# Substitutions in a minibinder against a SnoaL-like polyketide cyclase

The target was a SnoaL-like polyketide cyclase from Thiodiazotropha.

Target sequence: MQTPSEIVREWFDRVWNNGEAEFIDVGLAECCELTGLTPQPIQSPSDFHQFHQMMNNLFEDIHVEIDHIMESGESCSGVVTVTGTHRQSGRAIQFQSSFFGRIEEGKICHAINLTDYLSVLVQIGALPADAVEKGLAGESAL

Starting binder sequence: SEEERESARRFANFARENRDEILARIASGSPQDLIYLRALRRKAIKILSKFADDEEIAEARAKLIALLELLDEGEAEHHHH

In silico complex, binder last:
Amino acid sequence: MQTPSEIVREWFDRVWNNGEAEFIDVGLAECCELTGLTPQPIQSPSDFHQFHQMMNNLFEDIHVEIDHIMESGESCSGVVTVTGTHRQSGRAIQFQSSFFGRIEEGKICHAINLTDYLSVLVQIGALPADAVEKGLAGESAL
Amino acid sequence: SEEERESARRFANFARENRDEILARIASGSPQDLIYLRALRRKAIKILSKFADDEEIAEARAKLIALLELLDEGEAEHHHH
Repeated sequence: MQTPSEIVREWFDRVWNNGEAEFIDVGLAECCELTGLTPQPIQSPSDFHQFHQMMNNLFEDIHVEIDHIMESGESCSGVVTVTGTHRQSGRAIQFQSSFFGRIEEGKICHAINLTDYLSVLVQIGALPADAVEKGLAGESAL
Repeated sequence: SEEERESARRFANFARENRDEILARIASGSPQDLIYLRALRRKAIKILSKFADDEEIAEARAKLIALLELLDEGEAEHHHH
């Protein structure tokens, strides 16, 4: 029987580091709720497959390193650093995401993600490099 | 494939154009910079094994690997000191 952290480590390794998309159907509950990855919650393995494909269409060589991980009961939380190559520009990108997940019957059934998409958008040139600084100073970032 | 080769060329060009940033990250040695540099090294190695016959990619890769050898030297000194 795997612990919650072992399940989450296997999830990142197989789904993202090894690109085993079929593991999505093994690792996620059929009815789940993952927020913070897309504008609308991911509520099924099918929804996650769409997100996974979108990310691999945007970035080559996606790799996930776990910065911190901790578990309590059926819950597992942590911070990961994601790297990859933006296909359109060739730029190497790096960003962090934090997660708070819950495991039931050996599957991820719920997760809250806080993903640093602002950093991604700056790195790929979709936002100016000083967008956050300007926004926090009360100026238009665009 | 042709798409993969073009993607490798774009990456090689990115690395060439951002040499100063890469050097700055090597000098920094922060955990986040090391993660970034290791990703660059993995990509450079992958390009060599897949597109060794492409002179333009091979040249860019060789320059990037030479630059990233500074990272290996820094890591070795850190672990031995």

All structures and binding effects described here were computed rather than measured.

## Round 1: N18D

The binder was changed by N18D, and a large impairment of predicted binding followed. N18, in helix 1, had no steady target contact, yet the aspartate variant could not be placed confidently on the target. The substitution added negative charge, but the contacts did not explain the loss.

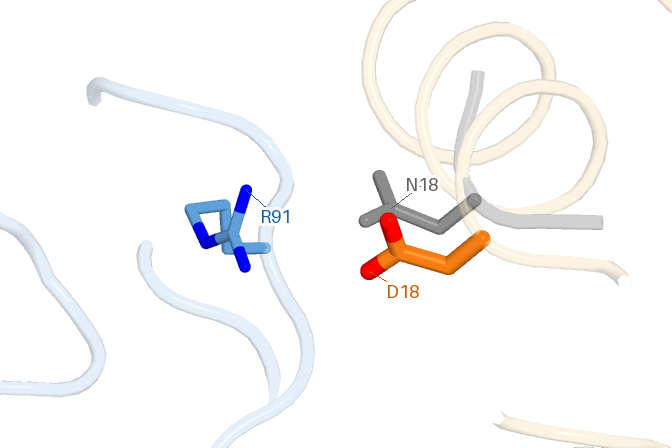
N18D and target R91, with the old side chain gray, the new one orange and the target blue. These views use one predicted model apiece and draw its polar contacts as dashes; the text follows the consensus of the predictions, so the two can differ.

## Round 2: L40W

The L40W variant was predicted to bind far less strongly than the best design so far, still the starting sequence. L40, in helix 2, only grazed target A92, and tryptophan left no reliable binding pose. Its bulky ring may not have fitted at this margin of the interface.

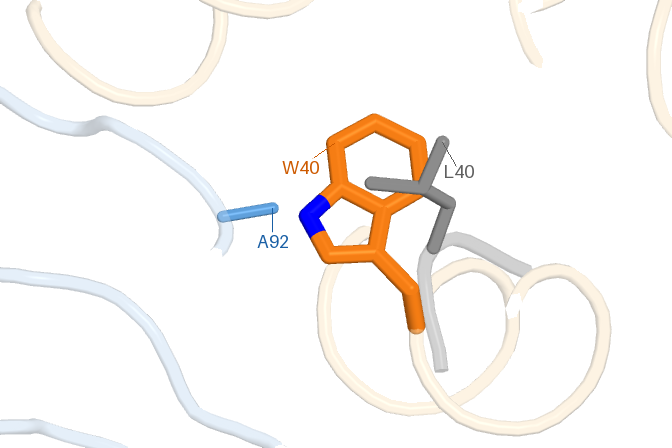
L40W laid onto the earlier pose, with target A92.

## Round 3: A76R

Under A76R, predicted binding was better, and the substitution was carried forward. Neither alanine nor arginine at this helix 3 position touched the target consistently, so no direct contact accounted for the gain.

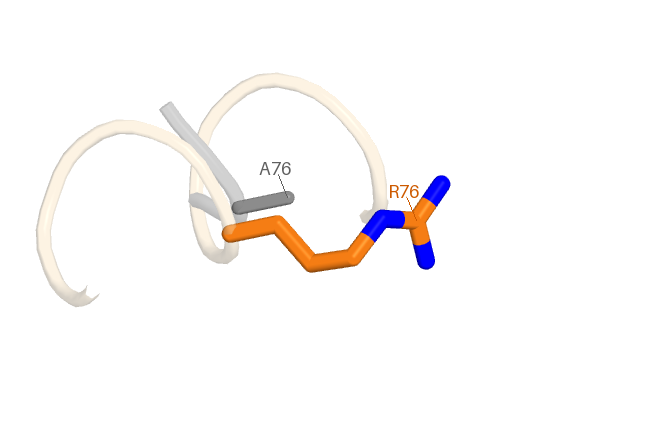
A76R, with no target residue close enough to draw.

## Round 4: R10N

Introducing R10N greatly impaired modelled binding. R10, in helix 1, had hydrogen-bonded to the backbone of target R87 and rested against S89 in the same loop. Asparagine kept the S89 contact but bonded to the target's Q88 backbone instead. Binder Y36 also exchanged its bond to the target's A92 backbone for one between its own backbone and target Q94. The loop may have needed arginine's reach or charge, since the replacement bonds did not compensate.

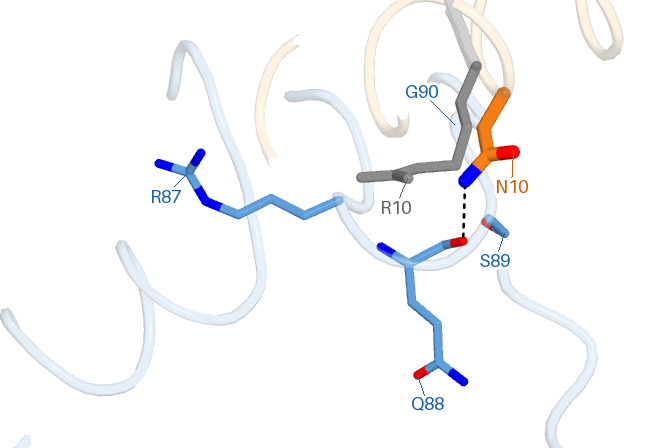
R10N with target R87, Q88, S89 and G90.

## Round 5: K46N

In the predictions, the K46N variant bound much less strongly than the best design so far. K46, in helix 2, had formed a salt bridge with target D61, and the variant had no dependable pose. Short, neutral asparagine probably could not replace lysine opposite this acidic loop.

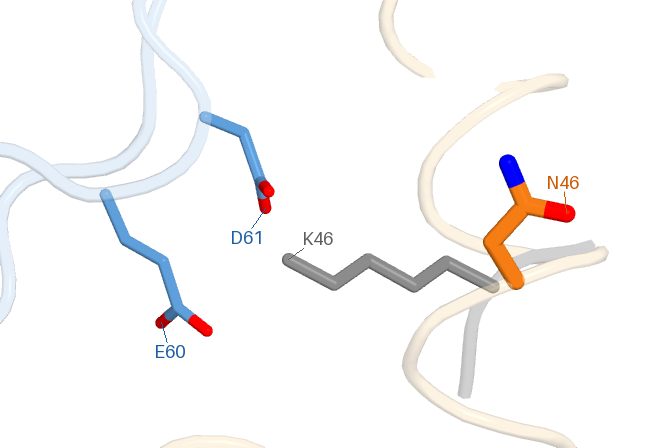
K46N with target E60 and D61.

## Round 6: Q32L and R38W

Under Q32L and R38W together, both in helix 2, computed binding was far worse. Q32 had hydrogen-bonded to target T81 and Q94, while R38 had formed a salt bridge with target E65. The hydrophobic replacements were poorly suited to these polar strand residues, and the binder's placement became uncertain. Their individual effects could not be separated.

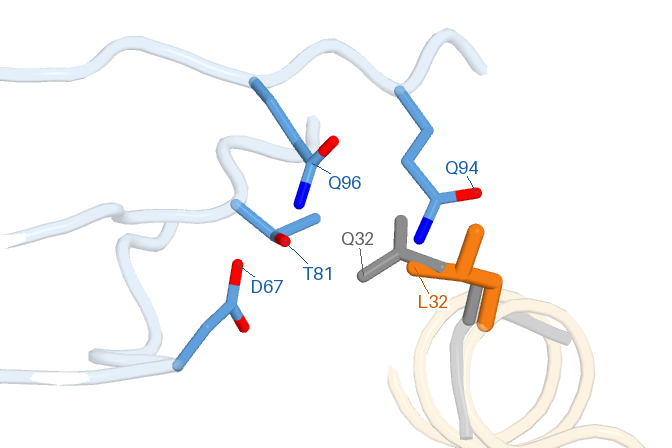
Q32L laid onto the earlier pose, with target D67, T81, Q94 and Q96.

## Round 7: K43A

The binder was changed by K43A. Predicted binding was enhanced, and the substitution was kept alongside A76R. K43, in helix 2, had formed salt bridges with target E60 and D61 and lain against T85, whereas alanine only brushed D61 and T85.

In helix 1, binder S7 switched its hydrogen bond from target E60 to the R87 backbone, and binder R10 gained packing against target Q88 and a bond to its backbone. The smaller side chain may have let helix 1 settle against this loop, outweighing the lost salt bridges.

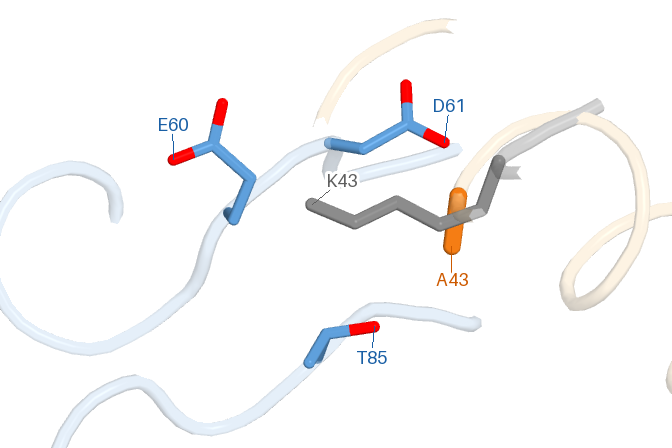
K43A with target E60, D61 and T85.

## Round 8: N18D

The N18D variant, now carrying A76R and K43A, was predicted to bind less strongly than the best design so far. Neither residue at position 18 made steady target contact, but binder Y36 lost its bond to the target's A92 backbone and its packing against I93. Aspartate was thus unfavorable in both backgrounds, though less severely here, presumably through an indirect effect.

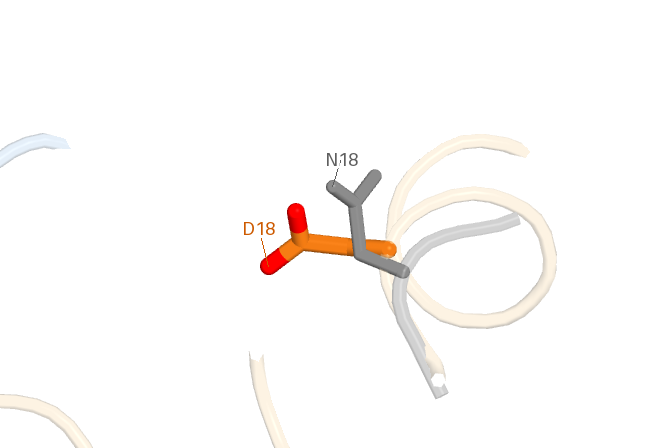
N18D, with no target residue within drawing range.

## Round 9: R19A

Under R19A, predicted binding was essentially unaffected, and the substitution was not kept. Neither side chain at this helix 1 position engaged the target steadily, consistent with the neutral result.

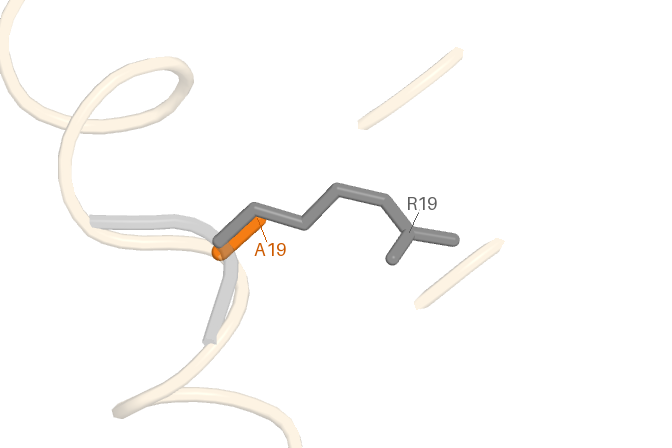
R19A, with no target residue near enough to show.

## Round 10: R42H

Introducing R42H brought a large impairment in modelled binding. From helix 2, R42 had formed a salt bridge with target D61, packed against H63 and hydrogen-bonded to T83. The variant gave no trustworthy pose, probably because histidine, shorter and mostly neutral, could not span the same partners.

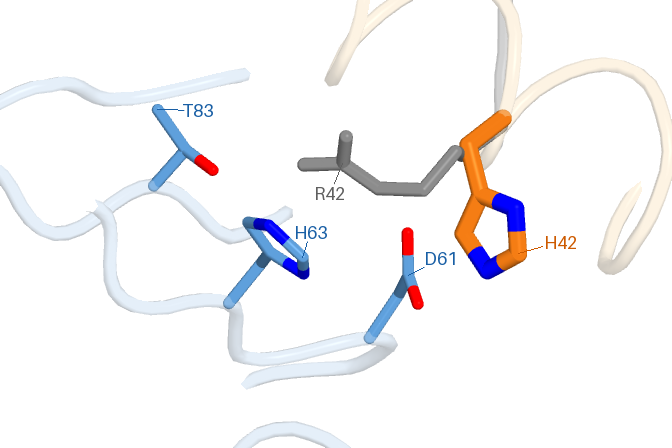
R42H laid onto the earlier pose, with target D61, H63 and T83.

## Round 11: L37A

The L37A variant was predicted to bind about as strongly as the best design so far and was not adopted. This helix 2 position lacked steady target contact before and after. Elsewhere, binder R25 gained a hydrogen bond to target Q94, and binder K46 a salt bridge with target E60. Binder S7 and Y36 lost their bonds to the target backbone, and binder F11 lost contact with target G90. These shifts may have cancelled out.

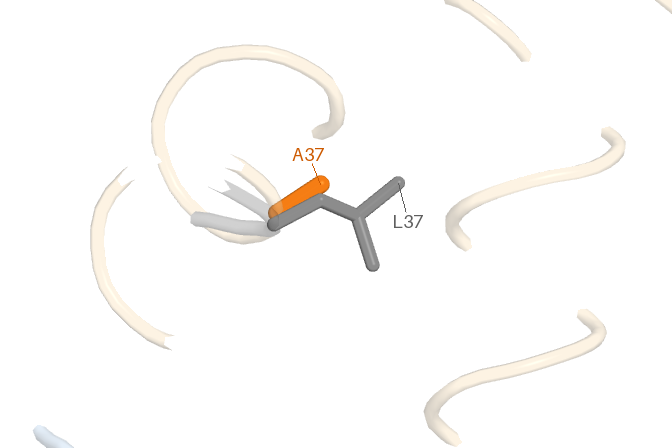
L37A, with no target residue close enough to draw.

## Round 12: Y36F

Under Y36F, computed binding was far worse. Y36, in helix 2, had hydrogen-bonded to the backbone of target A92 and lain along A92, I93 and Q94. Phenylalanine still packed against A92 and Q94 but lost the bond and the I93 contact. Because only the hydroxyl was removed, that group likely anchored the ring to the target strand.

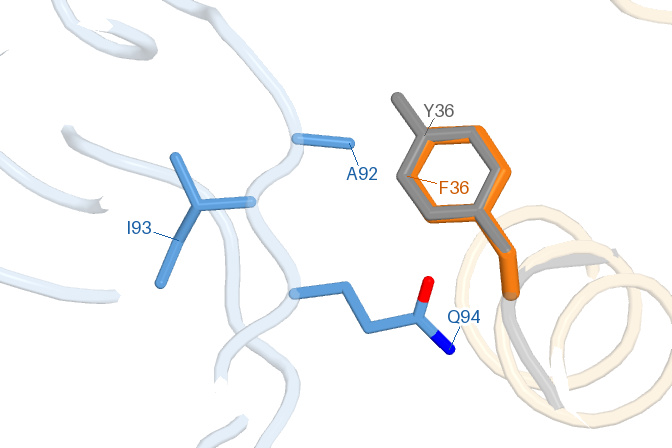
Y36F with target A92, I93 and Q94.

## Round 13: Y36I

The binder was changed by Y36I, and predicted binding fell sharply. No convincing pose remained. Isoleucine lacked both the hydroxyl that had bonded to target A92 and the flat ring that had covered the strand, again suggesting that hydrophobicity alone was insufficient here.

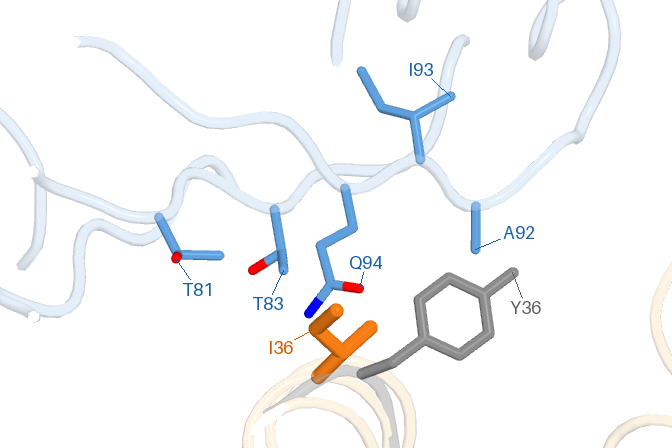
Y36I laid onto the earlier pose, with target T81, T83, A92, I93 and Q94.

## Round 14: F11E

As modelled, the F11E variant bound far less strongly than the best design so far. F11, in helix 1, had rested on target T85 and G90, and the variant could not be positioned reliably. Glutamate probably sacrificed that packing while bringing a charge onto an uncharged patch.

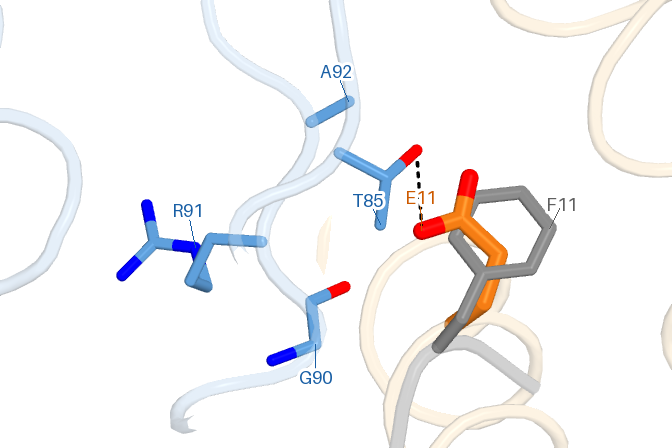
F11E with target T85, G90, R91 and A92.

## Round 15: R38Y

Under R38Y, predicted binding was much worse. Tyrosine could not reproduce arginine's salt bridge with target E65, and the pose became uncertain. This suggested a need for positive charge at position 38, which was also consistent with the paired substitution containing R38W.

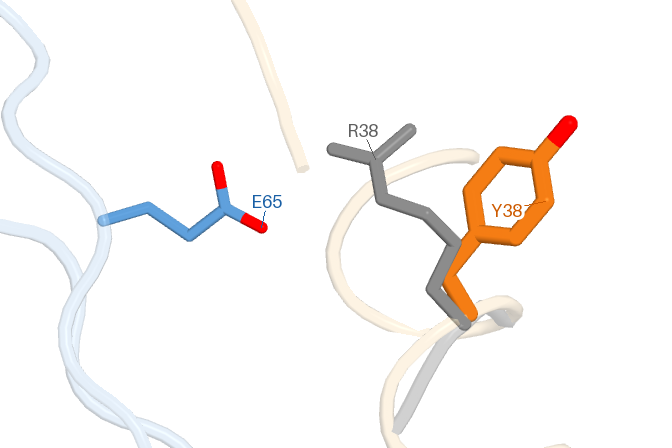
R38Y laid onto the earlier pose, with target E65.

## Round 16: L34Q and A62E

The binder received L34Q in helix 2 and A62E in helix 3. Predicted binding was enhanced, and both were carried forward. Neither position contacted the target steadily, before or after. Binder K46 gained a salt bridge with target E60, while binder S7, F11 and Y36 lost contacts with target R87, G90 and I93, respectively. Similar shifts had accompanied the neutral L37A, so they did not clearly explain the gain, and neither substitution could be credited alone.

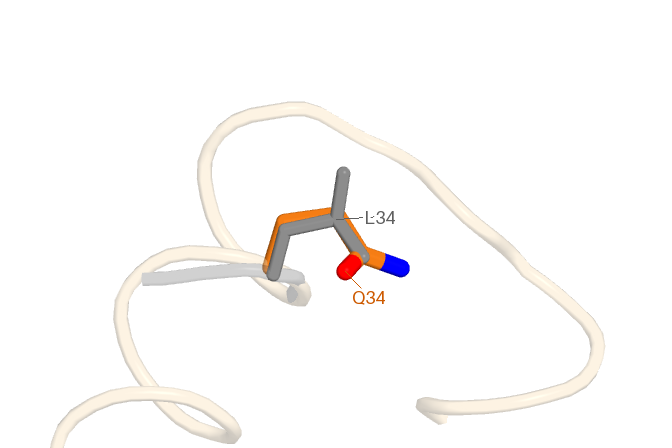
L34Q, with no target residue near enough to show.

## Round 17: R42L

The R42L variant was predicted to bind far less strongly than the best design so far. R42 had packed against target H63 and hydrogen-bonded to T83. Leucine's side chain could not make that bond, and no reliable pose emerged. As with histidine, the loss of arginine's long, charged side chain was a plausible cause.

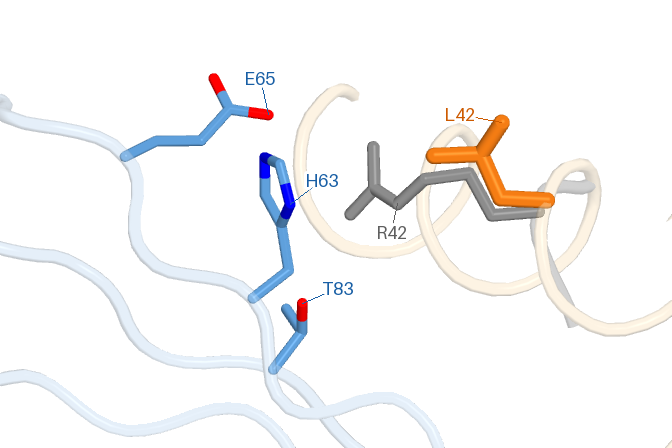
R42L laid onto the earlier pose, with target H63, E65 and T83.

## Final design

The overall best design combined L34Q, K43A, A62E and A76R and was predicted to bind far better than the starting design, with a confidently modelled interface.

Final binder sequence: SEEERESARRFANFARENRDEILARIASGSPQDQIYLRALRRAAIKILSKFADDEEIAEAREKLIALLELLDEGEREHHHH

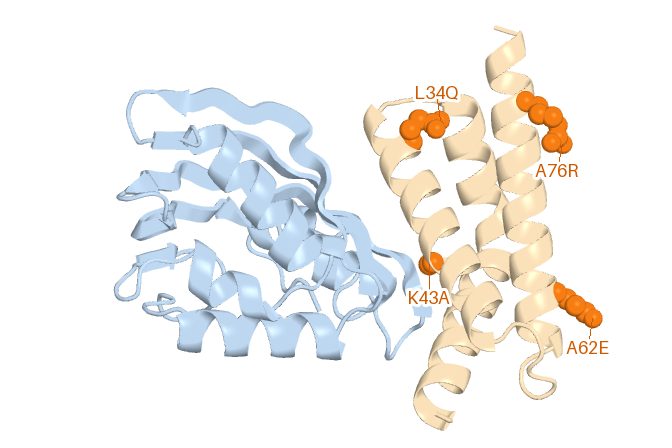
The final complex, with the target pale blue, the binder pale orange and side chains that differ from the start as orange spheres.

## What the predictions favored

The predictions favored a binder whose helix 2 met the target's strands and acidic loop with specific polar groups: tyrosine at 36 for the A92 backbone, arginine at 38 for E65, arginine at 42 for H63 and T83, and lysine at 46 for E60 and D61. In helix 1, they favored arginine at 10 for the target's R87–S89 loop and phenylalanine at 11 against target T85. Binder Q32 supplied hydrogen bonds but was never varied alone, and the nonpolar packing of binder F14, I35 and A39 went untested.

Alanine was preferred to lysine at binder position 43 despite the lost salt bridges, and the other gains came from polar or charged residues outside the contact surface. The changes to avoid were aspartate at 18, tryptophan at 40, glutamate at 11, removal of the hydroxyl at 36, and replacement of the long basic side chains at 10, 38, 42 and 46.